Target, a TOG domain-containing protein from Bilateria (possibly a single domain of it): METLDSFLPNVTTQDTRKRIQAHQDLVPYLSDPHSSLTCPEMDEFIGGLVGWVNCSNYKISMNGLEILCLMVDRMGEDFKIHVSSVLPAVVDRLGDAKDQVREMAQQLLLKIMMPATSPQFVFDRIQGSFTHKLWRVRDEVLICLQNTVNTYGARSLQLSKIVPSICKLLDDQNSQVRETAIMTLAEVYRHVGERVRQDLAKKGIAPQRLNQIYAKFDEVKHSGGMLATADFGEYNSYLDLQGKKMQIFYVT

Starting design, a 64-residue minibinder: MKEISERLKALAKKFEKLAKDPKNKDEYKLLKQLARFAKASGLPEAYKEIEEIIAKVEEARAKS

Structure prediction before any mutation:
Amino acid sequence: METLDSFLPNVTTQDTRKRIQAHQDLVPYLSDPHSSLTCPEMDEFIGGLVGWVNCSNYKISMNGLEILCLMVDRMGEDFKIHVSSVLPAVVDRLGDAKDQVREMAQQLLLKIMMPATSPQFVFDRIQGSFTHKLWRVRDEVLICLQNTVNTYGARSLQLSKIVPSICKLLDDQNSQVRETAIMTLAEVYRHVGERVRQDLAKKGIAPQRLNQIYAKFDEVKHSGGMLATADFGEYNSYLDLQGKKMQIFYVT
Amino acid sequence: MKEISERLKALAKKFEKLAKDPKNKDEYKLLKQLARFAKASGLPEAYKEIEEIIAKVEEARAKS
Repeated sequence: METLDSFLPNVTTQDTRKRIQAHQDLVPYLSDPHSSLTCPEMDEFIGGLVGWVNCSNYKISMNGLEILCLMVDRMGEDFKIHVSSVLPAVVDRLGDAKDQVREMAQQLLLKIMMPATSPQFVFDRIQGSFTHKLWRVRDEVLICLQNTVNTYGARSLQLSKIVPSICKLLDDQNSQVRETAIMTLAEVYRHVGERVRQDLAKKGIAPQRLNQIYAKFDEVKHSGGMLATADFGEYNSYLDLQGKKMQIFYVT
Repeated sequence: MKEISERLKALAKKFEKLAKDPKNKDEYKLLKQLARFAKASGLPEAYKEIEEIIAKVEEARAKS
């Protein structure tokens, strides 16, 4: 097998046996940094993998997510043109019943953010999932936000535009989503500092809920968990990962 | 990638001291998450360093 194109028939087929064989062959192929990525019909190849991810068979969807992770690693910036076709399927897998599938979907989201795109690029396209019908997807998008802030920094995102969505989830019907929303605000507070507390006071949050949040912030602060970026309070601005400061609206 | 590796290592060092205190459960969970991200991101030096930090933290927590 001398090029990526040779796998195309087995990636785009509906035959489960051939999809499994393609996965077995693709893992070592893509893990070799010197193997060829030549594939004239790359859109069709990626579309086939999206088909795996959307499959009800969790082994096939897990295999699709794994191969997409390898593709993102190998393609780098060339993957960007495929992101819009891939993201909806990855978000759907955040609601998967299997922990392993959800974890691979989270990993793929983070890999897509860099270097192919940016954290903000991805969140602009998945932010609607904070209102997803499945509570597990709402919960996992909050976890994705925590992972993003810890991996790439709070300055990688326009947090002032995302925080209102987190605040709506404080009143979610699902108790796990409510707890995760508090933890997500605590992670933002760790990175940003006291401006988060000031902003939350203006959001009309019920006093009991606000006290819960502030107690969590106090735990982080008093344990010495605040990060150095919190001293400078950059809540409403961010830098792209090339260091350019981006204009954003400040919260007043 | 080098900037991300250094960021993960710096966070892990910050969390090491905090996570040794059993009261700081969240910082311990964050260390485990950082190690998972380093492994998944193909950052073997960062992964190894963070796993070493986790081992020290687990030893300290077991003594308390």

The site is mostly helical, with a loop running from target Gly224 to Leu227. On binder helix 1, Ile4 rests on target Tyr152, Leu11 on Asn150 and Leu227, and Phe15 on Arg190, while Lys14 and Leu18 lie along the loop. On binder helix 2, Asp26, Glu27 and Arg36 pair with target Lys216, Arg190 and Glu103, respectively. The same helix sets Leu30 against target Glu187, Phe37 against Leu110 and Ala40 against Gln107.

However plausible, the structures and binding effects here are computed predictions, not measurements. Each round makes one mutation in the incumbent, the best design so far.

## Round 1: Glu27 to His

Changing Glu27 to His in binder helix 2 is computed to be unfavorable. The glutamate forms a salt bridge with target Arg190, whereas the variant cannot be placed reliably on the target. A mostly neutral histidine is probably a poor partner for the arginine. Glu27 stays.

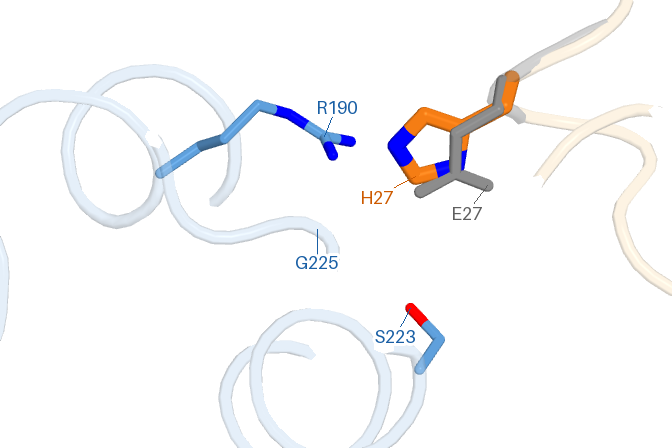
Glu27 to His, overlaid on the incumbent's pose, with the old side chain gray, the new one orange, and target Arg190, Ser223 and Gly225 blue. Each close-up shows one of several predicted models, with close polar atoms joined by dashes; the description keeps to bonds found in a majority of the models.

## Round 2: Leu18 to His

Predicted binding is reduced by Leu18 to His in helix 1. Leucine lies against target Ser223 and Gly224, where a helix gives way to the loop. A rigid, polar ring may fit this spot less well, although there is no dependable pose to show it. The mutation is dropped.

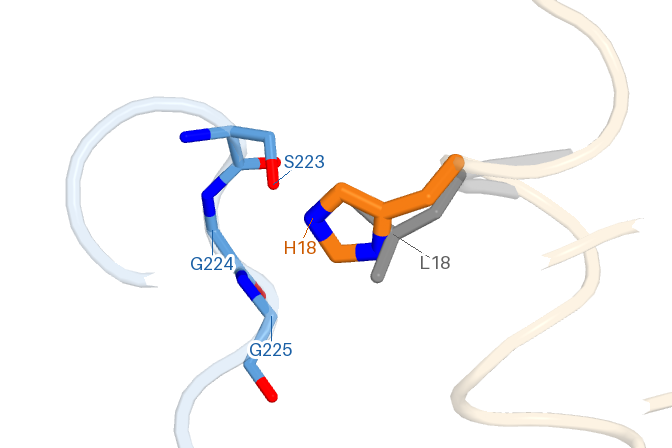
Leu18 to His, overlaid on the incumbent's pose, with target Ser223, Gly224 and Gly225.

## Round 3: Asn24 to Met

Asn24 to Met, in a binder loop, leaves predicted binding essentially unchanged. The asparagine only grazes target Ser223, so there may be little to lose. The variant's placement is too uncertain to assign contacts to methionine, and the starting design remains the incumbent.

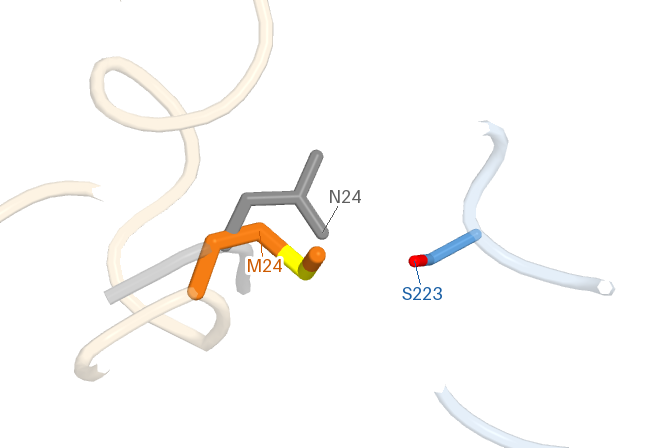
Asn24 to Met, with target Ser223.

## Round 4: Ala40 to Asn

In helix 2, Ala40 to Asn is expected to hurt. Alanine sits against target Gln107, and a backbone hydrogen bond links it to target Lys111. No trustworthy pose emerges for the variant, but a larger polar group could plausibly crowd this close approach. Alanine is retained.

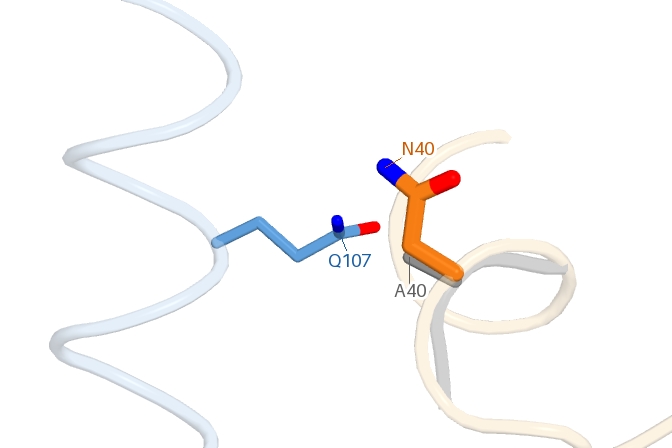
Ala40 to Asn, overlaid on the incumbent's pose, with target Gln107.

## Round 5: Glu27 to Asp

Shortening Glu27 to Asp is expected to reduce affinity. The negative charge survives, yet the binder no longer has a well-defined position on the target. With one methylene fewer, the side chain may struggle to reach target Arg190 in this design. The incumbent stands.

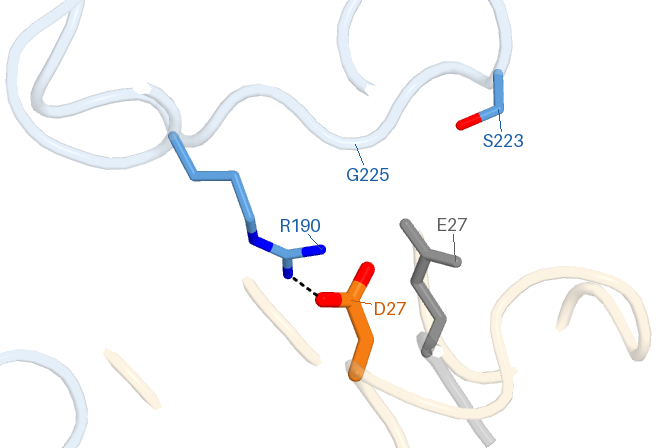
Glu27 to Asp, with target Arg190, Ser223 and Gly225.

## Round 6: Ala40 to Asp

Ala40 to Asp is computed to be unfavorable and is set aside. As with asparagine, the variant has no reliable pose. Since both the neutral amide and the acid lose ground, size or polarity beside target Gln107 is a likelier cause than charge alone. Both residues also form helices less readily than alanine.

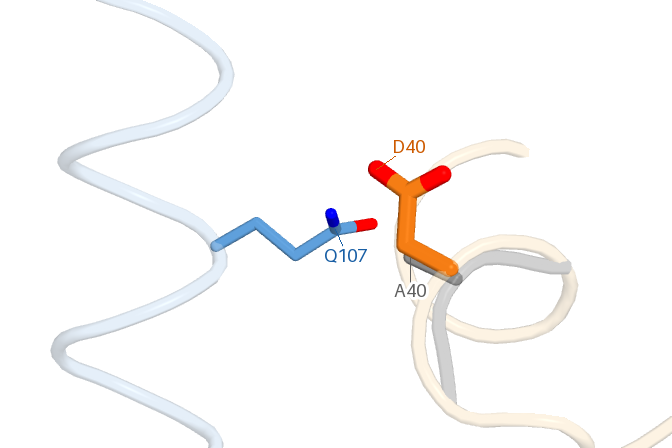
Ala40 to Asp, overlaid on the incumbent's pose, with target Gln107.

## Round 7: Phe15 to Tyr

With Phe15 to Tyr in helix 1, predicted binding is greatly improved. Phenylalanine leans on target Arg190. Tyrosine preserves that contact, also presses against target Glu187, and hydrogen bonds to target Asn150 and Glu187. Its hydroxyl can both donate and accept hydrogen bonds, which probably suits this polar patch better than a bare ring.

The pose also shifts, bringing binder Ile4 against target Thr151, Arg7 against Asn150 and Lys17 against Ser223. Some of the gain may come from this wider seating of helix 1. The Tyr15 variant becomes the incumbent.

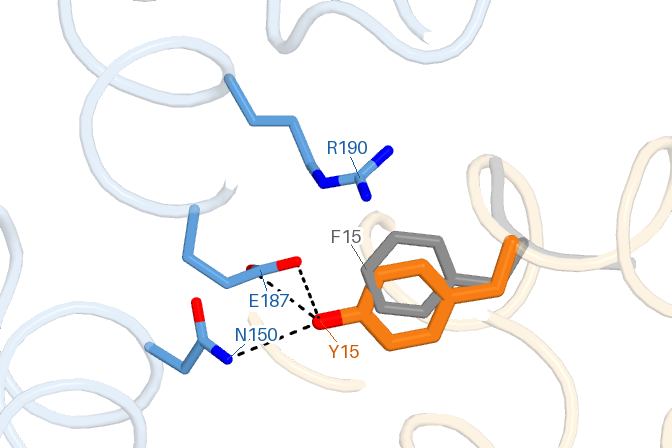
Phe15 to Tyr, with the earlier binder overlaid on the new pose, beside target Asn150, Glu187 and Arg190.

## Round 8: Glu27 to His

On the Tyr15 incumbent, Glu27 to His is expected to reduce affinity sharply. The glutamate now forms salt bridges with target Arg190 and Lys216, despite the like charge of target Glu219 nearby. Histidine again leaves the pose unresolved. Together with round 1, this suggests that the basic patch needs an acidic partner, and Glu27 is kept.

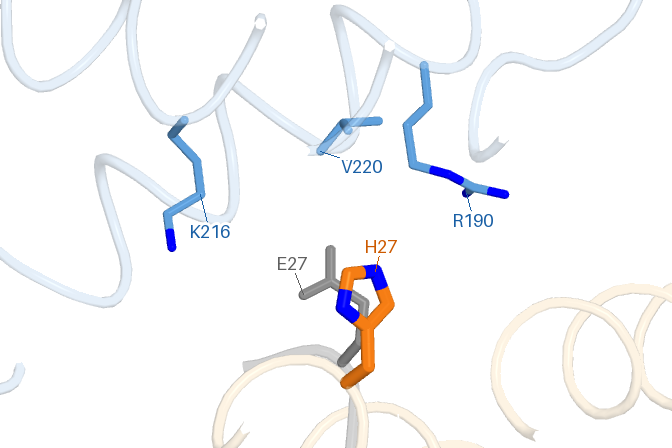
Glu27 to His, with target Arg190, Lys216 and Val220.

## Round 9: Arg36 to Lys

Arg36 to Lys in helix 2 is computed to be strongly unfavorable. Both side chains lie against target Glu103 and form a salt bridge with it, so the local contacts do not explain the drop.

Elsewhere, binder Leu18 loses target Glu219, and binder Asp26 and Glu27 lose their packing and salt bridge, respectively, with target Lys216. Binder Glu3 and Ile4 pick up target Ile248 and Met246. This may be a poor exchange, and it shows that conserving charge need not conserve a modelled interface. Arginine stays.

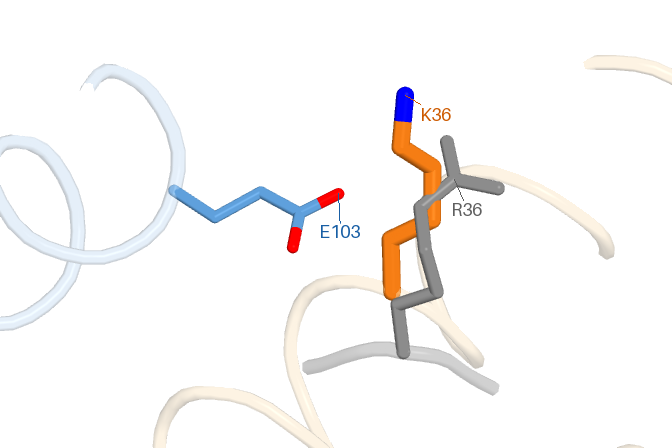
Arg36 to Lys, with target Glu103.

## Round 10: Ser41 to Leu

Changing Ser41 to Leu in helix 2 is expected to enhance affinity greatly. Serine has no consistent contact with the target, and leucine only brushes target Lys111 and Thr151, which hardly accounts for so large an effect.

Farther off, binder Arg7 gains target Tyr152, Leu11 gains His191, and Leu30 trades Met183 for Glu187. Packing is lost between binder Ile4 and target Thr151, and between binder Asp26 and target Lys216. Leucine favors helices more than serine does, so it may act indirectly by steadying helix 2. Leu41 is carried forward with Tyr15.

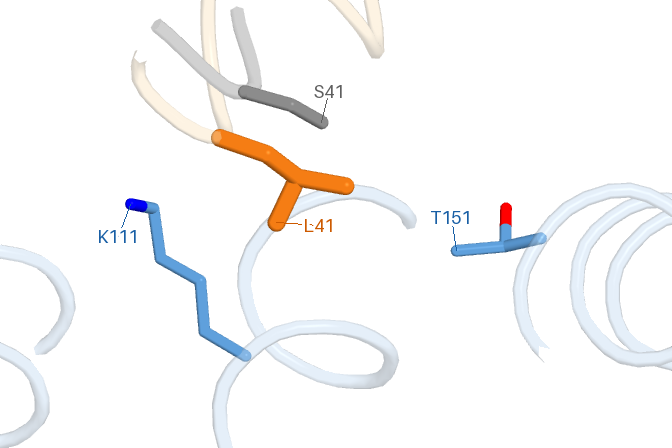
Ser41 to Leu, with target Lys111 and Thr151.

## Round 11: Phe37 to Ile

Phe37 to Ile in helix 2 is expected to help. The ring contacts target Gln107, Leu110 and Asn147, while isoleucine keeps Leu110 and Asn147 and exchanges Gln107 for Thr151. A compact, branched hydrophobe may nest better between these target helices. Binder Ile4 also regains target Thr151, as Leu11 loses target His191. Ile37 joins the incumbent.

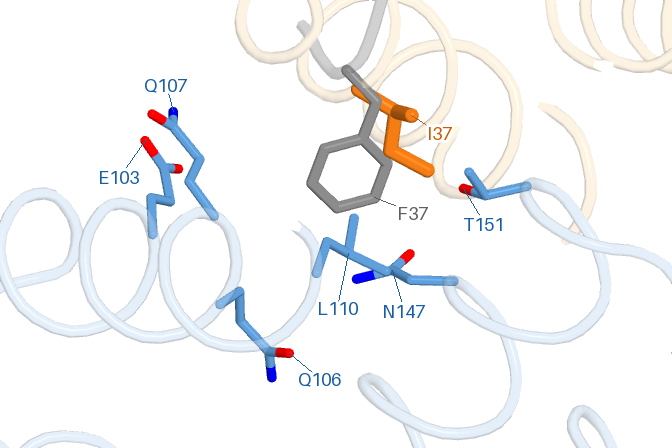
Phe37 to Ile, with target residues including Gln107, Leu110, Asn147 and Thr151.

## Round 12: Asn24 to His

Predicted binding is about the same after Asn24 to His. The binder loop swaps a glancing contact with target Glu219 for one with Ser223. Other contacts reshuffle: for example, binder Lys14 gains a hydrogen bond to the backbone of target Gly224, while Tyr15 loses its bond to target Asn150. As in round 3, position 24 looks peripheral, and the mutation is not adopted.

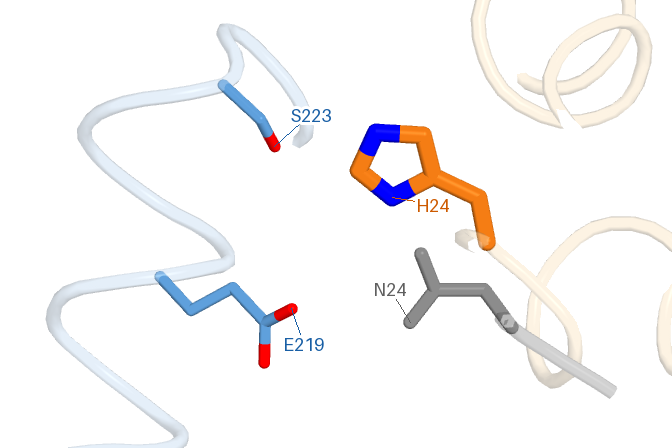
Asn24 to His, with target Glu219 and Ser223.

## Round 13: Glu27 to Asp

On the present incumbent, Glu27 to Asp is computed to be roughly neutral. Aspartate holds the salt bridge to target Arg190 and loses the one to Lys216, but it also escapes the like charge of target Glu219. These effects may cancel. The same mutation is unfavorable in round 5, so the mutations adopted since then perhaps make a shorter acid tolerable. Glu27 remains.

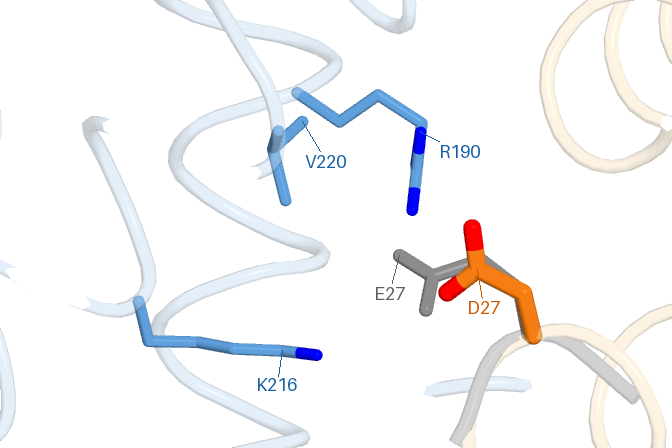
Glu27 to Asp, with target Arg190, Lys216 and Val220.

## Round 14: Ile4 to Tyr

Ile4 to Tyr, near the start of helix 1, is expected neither to help nor to hurt appreciably. Isoleucine touches target Thr151 and Tyr152, and tyrosine keeps only Tyr152. Either side chain seems to offer enough nonpolar surface for that ring. The incumbent keeps isoleucine.

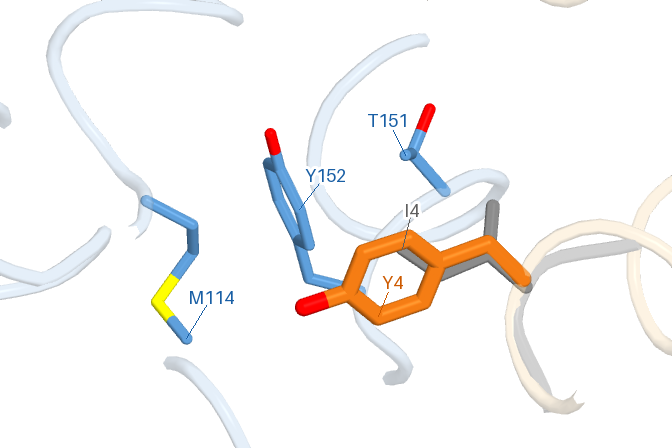
Ile4 to Tyr, with target Met114, Thr151 and Tyr152.

## Round 15: Lys14 to Leu

Lys14 to Leu in helix 1 leaves predicted binding effectively unchanged. Lysine runs along target Gly225 and Met226 and hydrogen bonds to the Met226 backbone. Leucine gives up that bond and lies against target Gly225 and Leu227, so nonpolar contact may make up the difference. Lys14 stays.

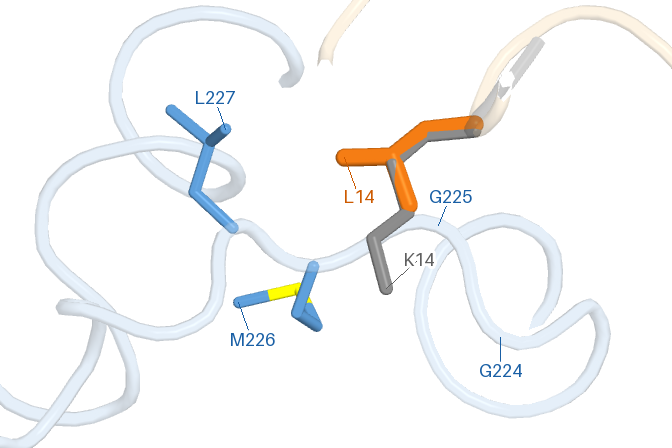
Lys14 to Leu, with target Gly224, Gly225, Met226 and Leu227.

## The final incumbent

The best design in the series is the round 11 variant, which combines Phe15 to Tyr, Ser41 to Leu and Phe37 to Ile. Its predicted binding is greatly improved over the start, and its interface is modelled with confidence.

Final sequence: MKEISERLKALAKKYEKLAKDPKNKDEYKLLKQLARIAKALGLPEAYKEIEEIIAKVEEARAKS

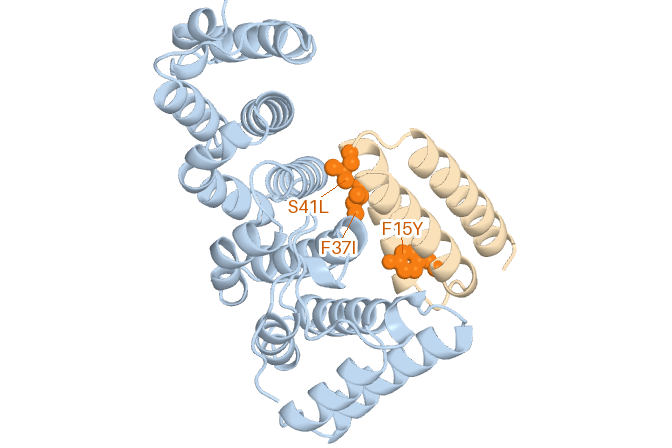
The whole final complex, with the target pale blue, the binder pale orange, and binder Tyr15, Ile37 and Leu41 as orange spheres.

## What this target wants

On binder helix 1, the predictions favor tyrosine at position 15, with its ring against target Arg190 and its hydroxyl near Asn150 and Glu187. Binder Leu11 and Leu18 provide nonpolar packing on either side. Positions 4 and 14, like loop position 24, tolerate the alternatives tried.

On helix 2, they favor an acid at position 27 facing target Arg190, with glutamate the safer choice across designs, and arginine at 36 facing target Glu103. They also prefer isoleucine to phenylalanine at 37, beside target Leu110, Asn147 and Thr151, and a small alanine at 40 against target Gln107. Leucine at 41 is strongly preferred to serine despite making little direct contact.

The predictions argue against histidine at binder positions 18 and 27, lysine at 36, and asparagine or aspartate at 40.